The starting design is a 94-residue minibinder that lays two helices against a loop and the neighbouring strands of its target, an (S)-ureidoglycine aminohydrolase cupin domain-containing protein from Actinomycetes. All structures and changes in binding described here come from a computational model that assesses predicted interfaces, and none is measured.

Target sequence: MTTFYTVDDVTTAPLTPSAAPPIVLEGDPKATKTVLHRDGATELGIWECTPGVFRSEKKNISEFMHFVAGKGRIEHSDGTVTDIRPGTVLHVHHGYIGTWYVEEPVRKVYTAIEKPDAQ

Starting binder sequence: QQQQHLTPEQQQLKQQELEKLKKIVIKTMIKAIIIMIIAEIIYEILMMLVEDKFSEEAEYIRYVYSEIMRKAQHTFRRNKKNYKYVIEEQKKLQ

Modelled complex:
Amino acid sequence: MTTFYTVDDVTTAPLTPSAAPPIVLEGDPKATKTVLHRDGATELGIWECTPGVFRSEKKNISEFMHFVAGKGRIEHSDGTVTDIRPGTVLHVHHGYIGTWYVEEPVRKVYTAIEKPDAQ
Amino acid sequence: QQQQHLTPEQQQLKQQELEKLKKIVIKTMIKAIIIMIIAEIIYEILMMLVEDKFSEEAEYIRYVYSEIMRKAQHTFRRNKKNYKYVIEEQKKLQ
Repeated sequence: MTTFYTVDDVTTAPLTPSAAPPIVLEGDPKATKTVLHRDGATELGIWECTPGVFRSEKKNISEFMHFVAGKGRIEHSDGTVTDIRPGTVLHVHHGYIGTWYVEEPVRKVYTAIEKPDAQ
Repeated sequence: QQQQHLTPEQQQLKQQELEKLKKIVIKTMIKAIIIMIIAEIIYEILMMLVEDKFSEEAEYIRYVYSEIMRKAQHTFRRNKKNYKYVIEEQKKLQ
């Protein structure tokens, strides 16, 4: 059995409240998501966040992100910047830290893989 | 120590990341203060230039000023909490 989603399905999928961003620096960003699939340490879903500035930390998670909507940027811990716009793809490994500057509500399809802390 | 099973190397990395976060938090609080100062100055200038202080123009100026101040104060208070969080996390590593 194969499940597929069109771009319209992803961009219009109804989402429910999710955990708030952990460290909010500016604004009042609110996160929503829906889990499309969960299997062991793997979670696939759709996530959206309203404007604001916050820290993103992936301690024990590796995550692949494909943005389908929104505008903003992510400043990585090494000082480089990734623009967020439809089509942006980002893969972060466990231990990742970055600062998200969300200007227009961003929406992504993600695959998160949980990794043990000490490997 | 208090962080359970962290190795000395893991403790050092966590301290480094907490120091980075502390710097950003402090910088954000300073930015909020500067925004409040600039907003106050601009507000005072605009209100000196308004002929009728009960006009729709004056009301809009007050509204914009109050929204800027509200947002900046909220940013400052939030980061005061973030600062306390960082300090408490640093104490756990000792």

On the binder's first helix, E17 rests on target I97, L21 on target I23 and R55, and I24 on target L25, while K31 forms a salt bridge with target E26. On the second helix, N79 and N82 hydrogen-bond to the target loop's backbone, R78 pairs with target D28, and Y85 lies against target I23. Substitutions are always in the binder, and each variant is compared with the parent sequence, the best design up to that point.

N82L replaces an asparagine that hydrogen-bonds to the backbone of target V24. The variant comes out behind in the prediction, and the model cannot place it reliably. Leucine is similar in size but has no amide, so the lost hydrogen bond is the likely cause.

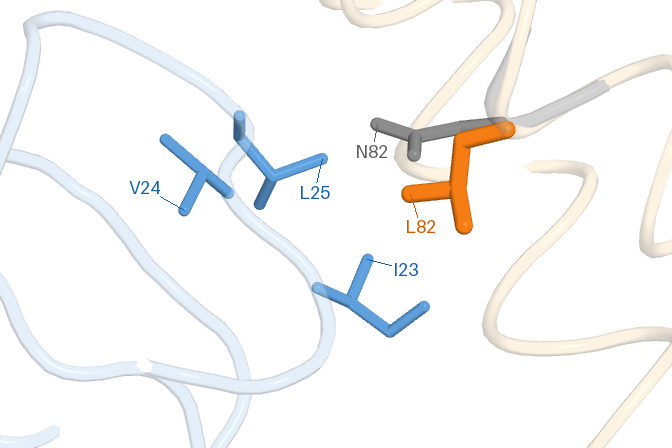
N82L overlaid on the parent's pose near target I23, V24 and L25, with the old side chain gray, the new one orange and target residues blue. The close-ups each come from a single predicted structure, whose polar contacts are dashed; the text goes by what most predictions agree on, which may be fewer bonds.

E17I, L21P and N79Y together change the residues touching target I97, target I23 and R55, and the backbone and side chain of target L25, respectively. This variant is less likely to bind, by the model, and its placement is uncertain. Proline may disrupt the first helix, though any of the three could be responsible.

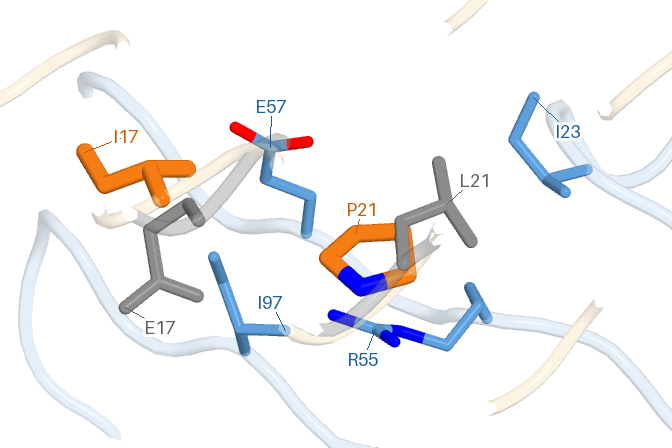
E17I and L21P overlaid on the parent's pose, with target I23, R55, E57 and I97.

N79W alters just the asparagine that leans on target L25 and bonds to its backbone. Predicted binding is weaker, with no dependable pose. A bulky indole probably cannot reproduce the short amide's close approach to the loop.

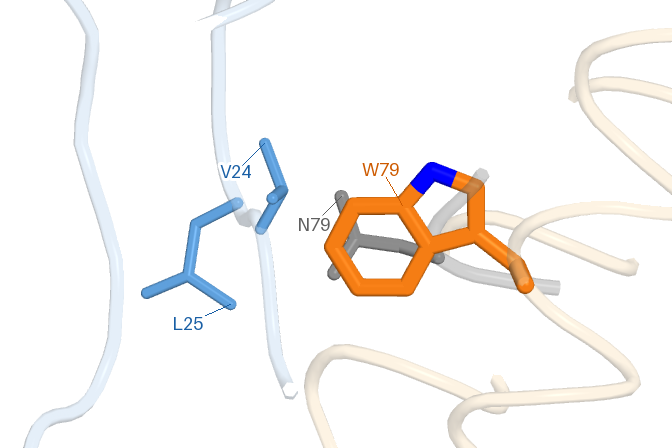
N79W beside target V24 and L25.

T75V swaps a hydroxyl for a methyl group on a residue that only grazes target L25 and E26. The variant falls behind in the prediction and has no well-defined position. Such slight contacts do not explain the loss, although a polar group may suit this spot.

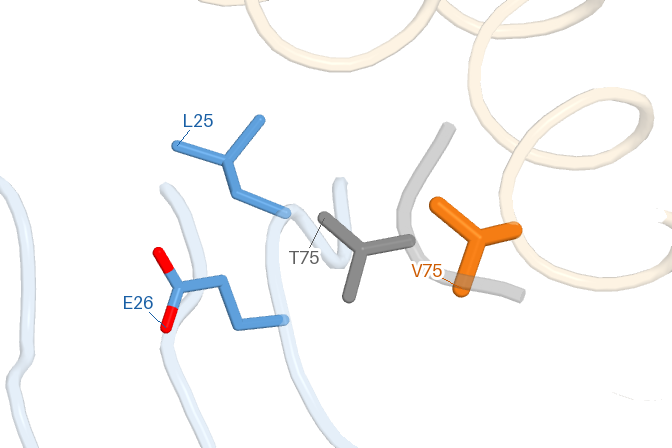
T75V beside target L25 and E26.

R78L removes an arginine that lies on target V24 and forms a salt bridge with target D28. The variant is predicted to bind much more tightly and becomes the parent sequence. L78 sits against target V24 and E26, and binder H74 now meets target G27 and hydrogen-bonds to its backbone. A compact hydrophobic side chain seems to let the helix settle against the loop, outweighing an exposed salt bridge.

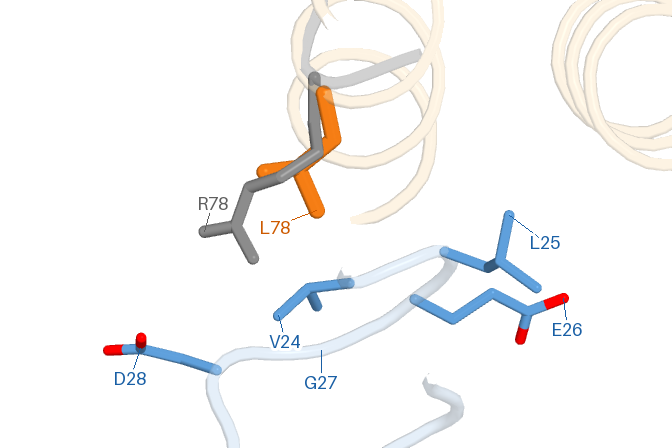
R78L with the target loop from V24 to D28.

K20R changes a lysine that brushes target S77. The prediction is essentially level, and the parent sequence stays. Arginine makes the same faint contact, while binder L21 loses touch with target I23. Keeping the charge at the interface's edge apparently changes little.

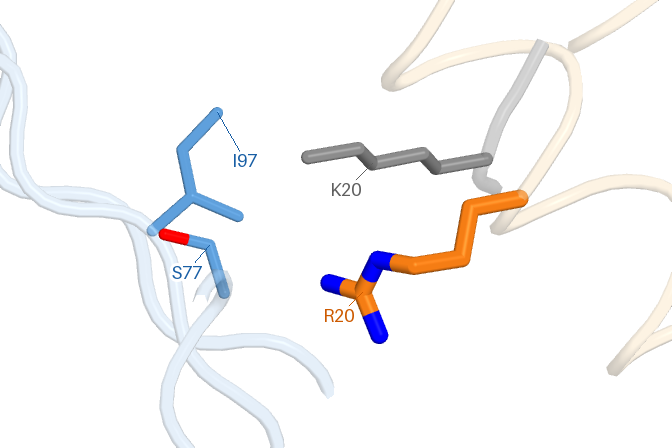
K20R with target S77 and I97.

L21Q puts a polar amide in place of the leucine resting on target I23 and R55. By the model, the variant is far less likely to bind, and no reliable pose emerges. This parent probably depends on the leucine's hydrophobic contact to hold its first helix in place.

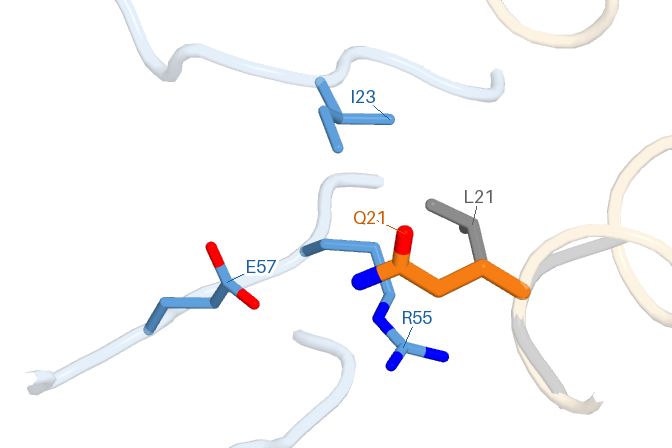
L21Q overlaid on the parent's pose, with target I23, R55 and E57.

The next variant combines Q4Y, I24V and N79K. In the parent, Q4 hydrogen-bonds from a loop to target K59, I24 touches target L25, and N79 bonds to that leucine's backbone. It comes out far behind in the prediction, without a trustworthy placement. Shortening I24 and removing the two amides could each contribute.

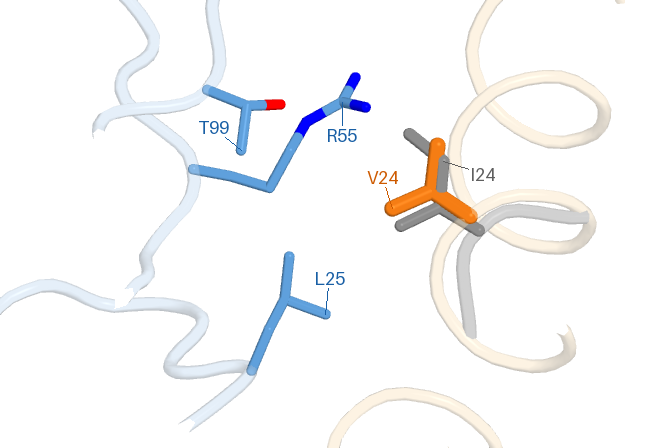
I24V overlaid on the parent's pose, with target L25, R55 and T99.

L21Q is paired with I24W, changing the first helix's contacts with target I23, R55 and L25. Binding is predicted to be much weaker, and the model finds no convincing arrangement. L21Q alone already has this effect, so the tryptophan evidently does not compensate.

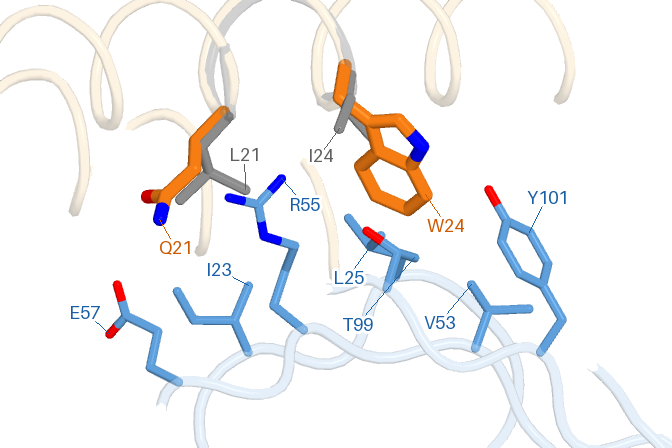
L21Q and I24W overlaid on the parent's pose, with target I23, L25, V53, R55, E57, T99 and Y101.

I24W on its own enlarges the residue lying on target L25. The variant finishes well behind in the prediction. W24 touches target L25 and E26, but the binder shifts. Its K14 gains a salt bridge with target E57, E17 reaches target S77 and L21 meets target L25, while K31 loses its salt bridge with target E26 and N79 no longer leans on target L25. In this parent, the large ring seems to fit only by displacing more useful contacts.

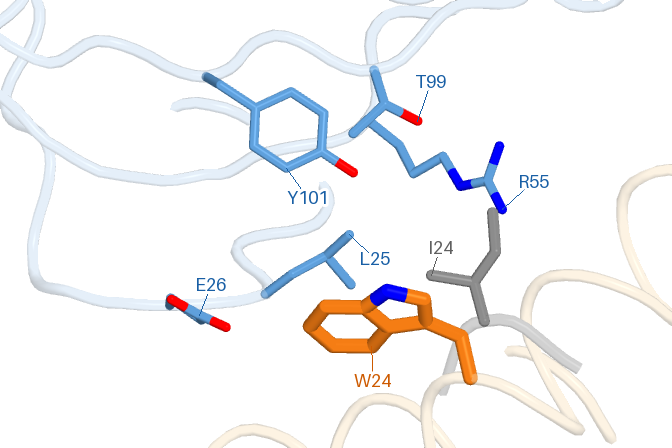
I24W with target L25, E26, R55, T99 and Y101.

L21V, K31R and L78E shorten the leucine on target I23 and R55, alter the salt-bridge partner of target E26, and put a charge where leucine covers target V24 and E26. The model rates binding as much less likely and leaves the pose unresolved. Glutamate near target E26 and D28 may be repelled, but its effect is not isolated.

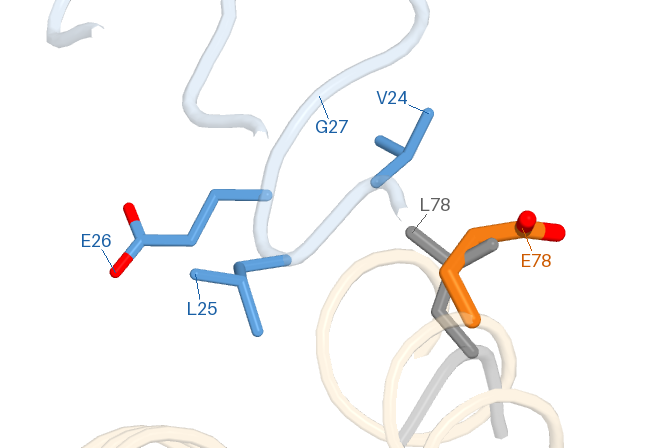
L78E overlaid on the parent's pose, with target V24, L25, E26 and G27.

Another variant joins L78E to E17R and K31N, replacing the residues that touch target V24 and E26, rest on target I97, and pair with target E26, respectively. It is predicted to bind far more weakly and cannot be positioned with confidence. Adding an acid while removing a lysine plausibly makes a poor match for the acidic loop, and the charge reversal at position 17 may also matter.

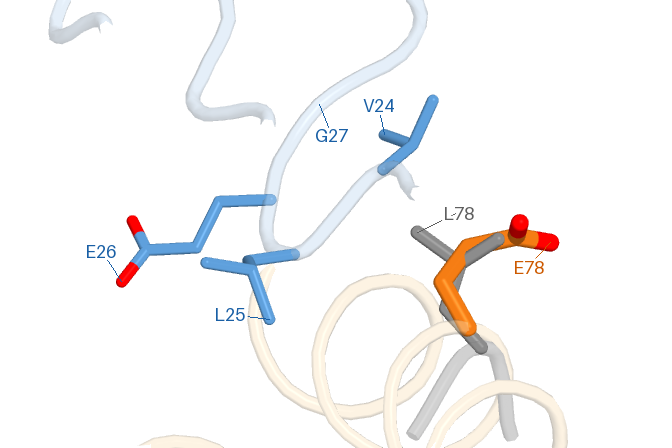
L78E in this variant, overlaid on the parent's pose beside the target loop from V24 to G27.

L21Q and T28F change the leucine on target I23 and R55 and a threonine that scarcely reaches target L25 and E26. The pair comes out ahead in the prediction, and both substitutions enter the parent sequence. F28 spreads across target L25, E26, V53 and Y101, whereas Q21 only skims target I23 and binder Y85 loses contact with that residue. Since L21Q alone does badly in the same parent, the credit goes to T28F. Its ring probably supplies a hydrophobic anchor that makes L21 dispensable.

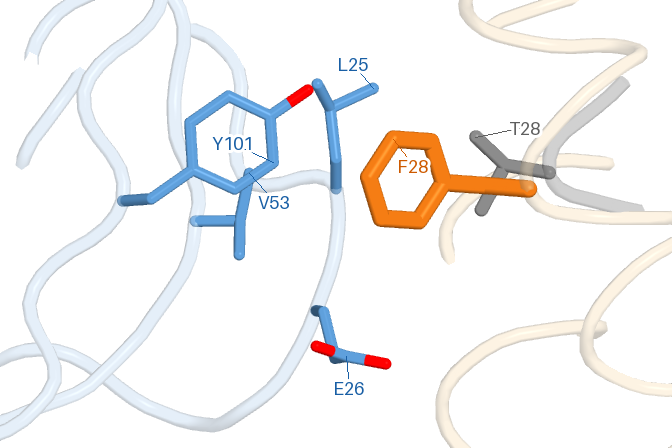
T28F with target L25, E26, V53 and Y101.

I24V and N82Y trim the isoleucine now touching target L25 and R55 and replace the amide bonded to the backbone of target V24. The prediction puts this variant far behind, with no settled pose. Losing that hydrogen bond would fit the N82L result, although the smaller valine could share the blame.

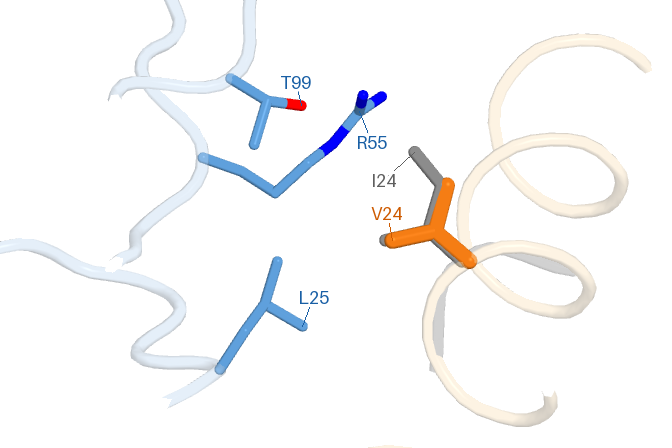
I24V overlaid on the parent's pose near target L25, R55 and T99.

E17Q, F28Y and K31N neutralize the glutamate on target I97, add a hydroxyl to the ring on target L25, E26, V53 and Y101, and remove the charge paired with target E26. Modelled binding is much weaker, and the placement is unreliable. The hydroxyl may be hard to bury, or the lost charges may matter more.

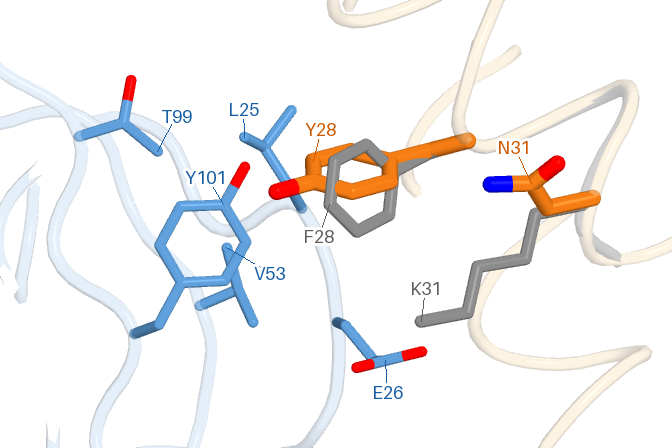
F28Y and K31N overlaid on the parent's pose, with target L25, E26, V53, T99 and Y101.

I24D, F28N and N82I make polar the two residues covering target L25 and nearby strands, and make nonpolar the one bonded to the backbone of target V24. This variant is far less likely to bind, by the model, which gives it no firm position. Each substitution appears to mismatch its surroundings, but their effects cannot be separated.

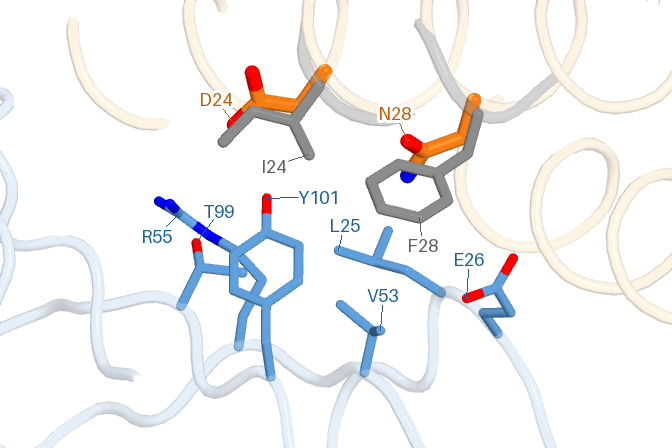
F28N and I24D overlaid on the parent's pose, with target L25, E26, V53, R55, T99 and Y101.

K20E, I24W and T75N replace a lysine grazing target S77, the isoleucine on target L25 and R55, and a threonine just reaching target L25 and E26. The variant is predicted to bind more tightly, and all three are carried into the parent sequence. W24 lies across target L25, R55, E75 and T99. N75 rests on target E26 and hydrogen-bonds to the backbone of target G27, while E20 lightly touches target R55. Binder E17 gains a salt bridge with target K59, and Q21 settles on target I23 and hydrogen-bonds to target R55. No single substitution can be credited. Q21, F28 or the accompanying changes may let tryptophan fit here as it did not before.

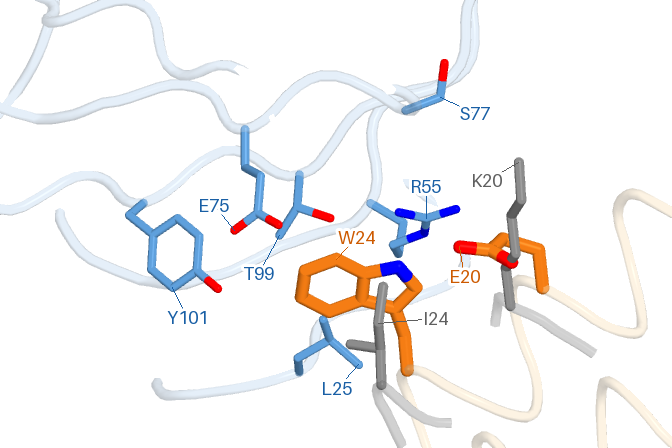
I24W and K20E with target L25, R55, E75, S77, T99 and Y101.

L78A and Y85F cut back the leucine on target V24, L25 and E26 and remove the hydroxyl from a tyrosine that again touches target I23. The variant lands far behind in the prediction, with its pose in doubt. Alanine probably leaves a gap against the loop, though Y85F may contribute.

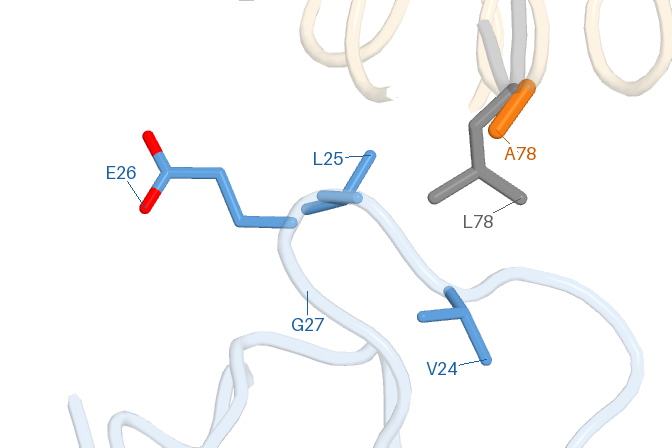
L78A overlaid on the parent's pose, with target V24, L25, E26 and G27.

The best design overall carries K20E, L21Q, I24W, T28F, T75N and R78L. It comes out far ahead of the start in the prediction, and its interface is modelled with confidence.

Final binder sequence: QQQQHLTPEQQQLKQQELEEQKKWVIKFMIKAIIIMIIAEIIYEILMMLVEDKFSEEAEYIRYVYSEIMRKAQHNFRLNKKNYKYVIEEQKKLQ

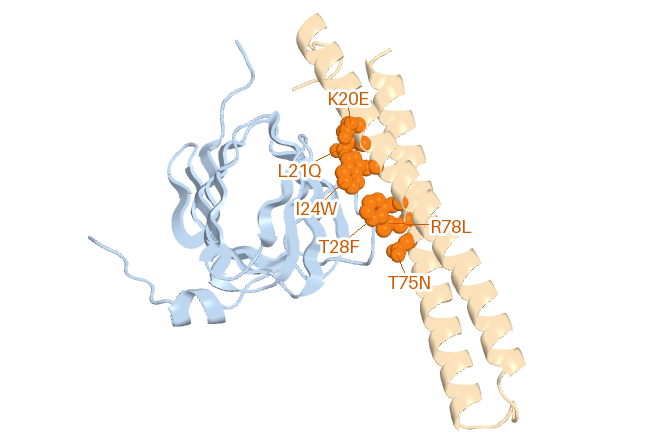
The whole final complex, with the target pale blue, the binder pale orange and side chains that differ from the start as orange spheres.

The predictions favor a binder that covers the target's I23 to G27 loop with hydrophobic side chains and meets its backbone with polar ones. The clearest gains come from leucine at binder position 78, against target V24 to E26, and phenylalanine at 28, bridging target L25 to V53 and Y101. Binder N79 and N82 supply backbone hydrogen bonds, joined by H74 and N75 at target G27. Around these, binder K31 pairs with target E26, E17 pairs with target K59 despite the like charge of nearby target E57, and Y85 covers target I23.

Glutamine at binder position 21 and tryptophan at 24 depend on context, as both are favored only in designs that contain F28. The predictions argue against large or hydrophobic replacements for N79 and N82, and against valine at 75. Less certainly, because these changes occur only in combinations, they also disfavor an acidic or very small residue at 78, a more polar one at 28, a smaller one at 24, and loss of the positive charge at 31.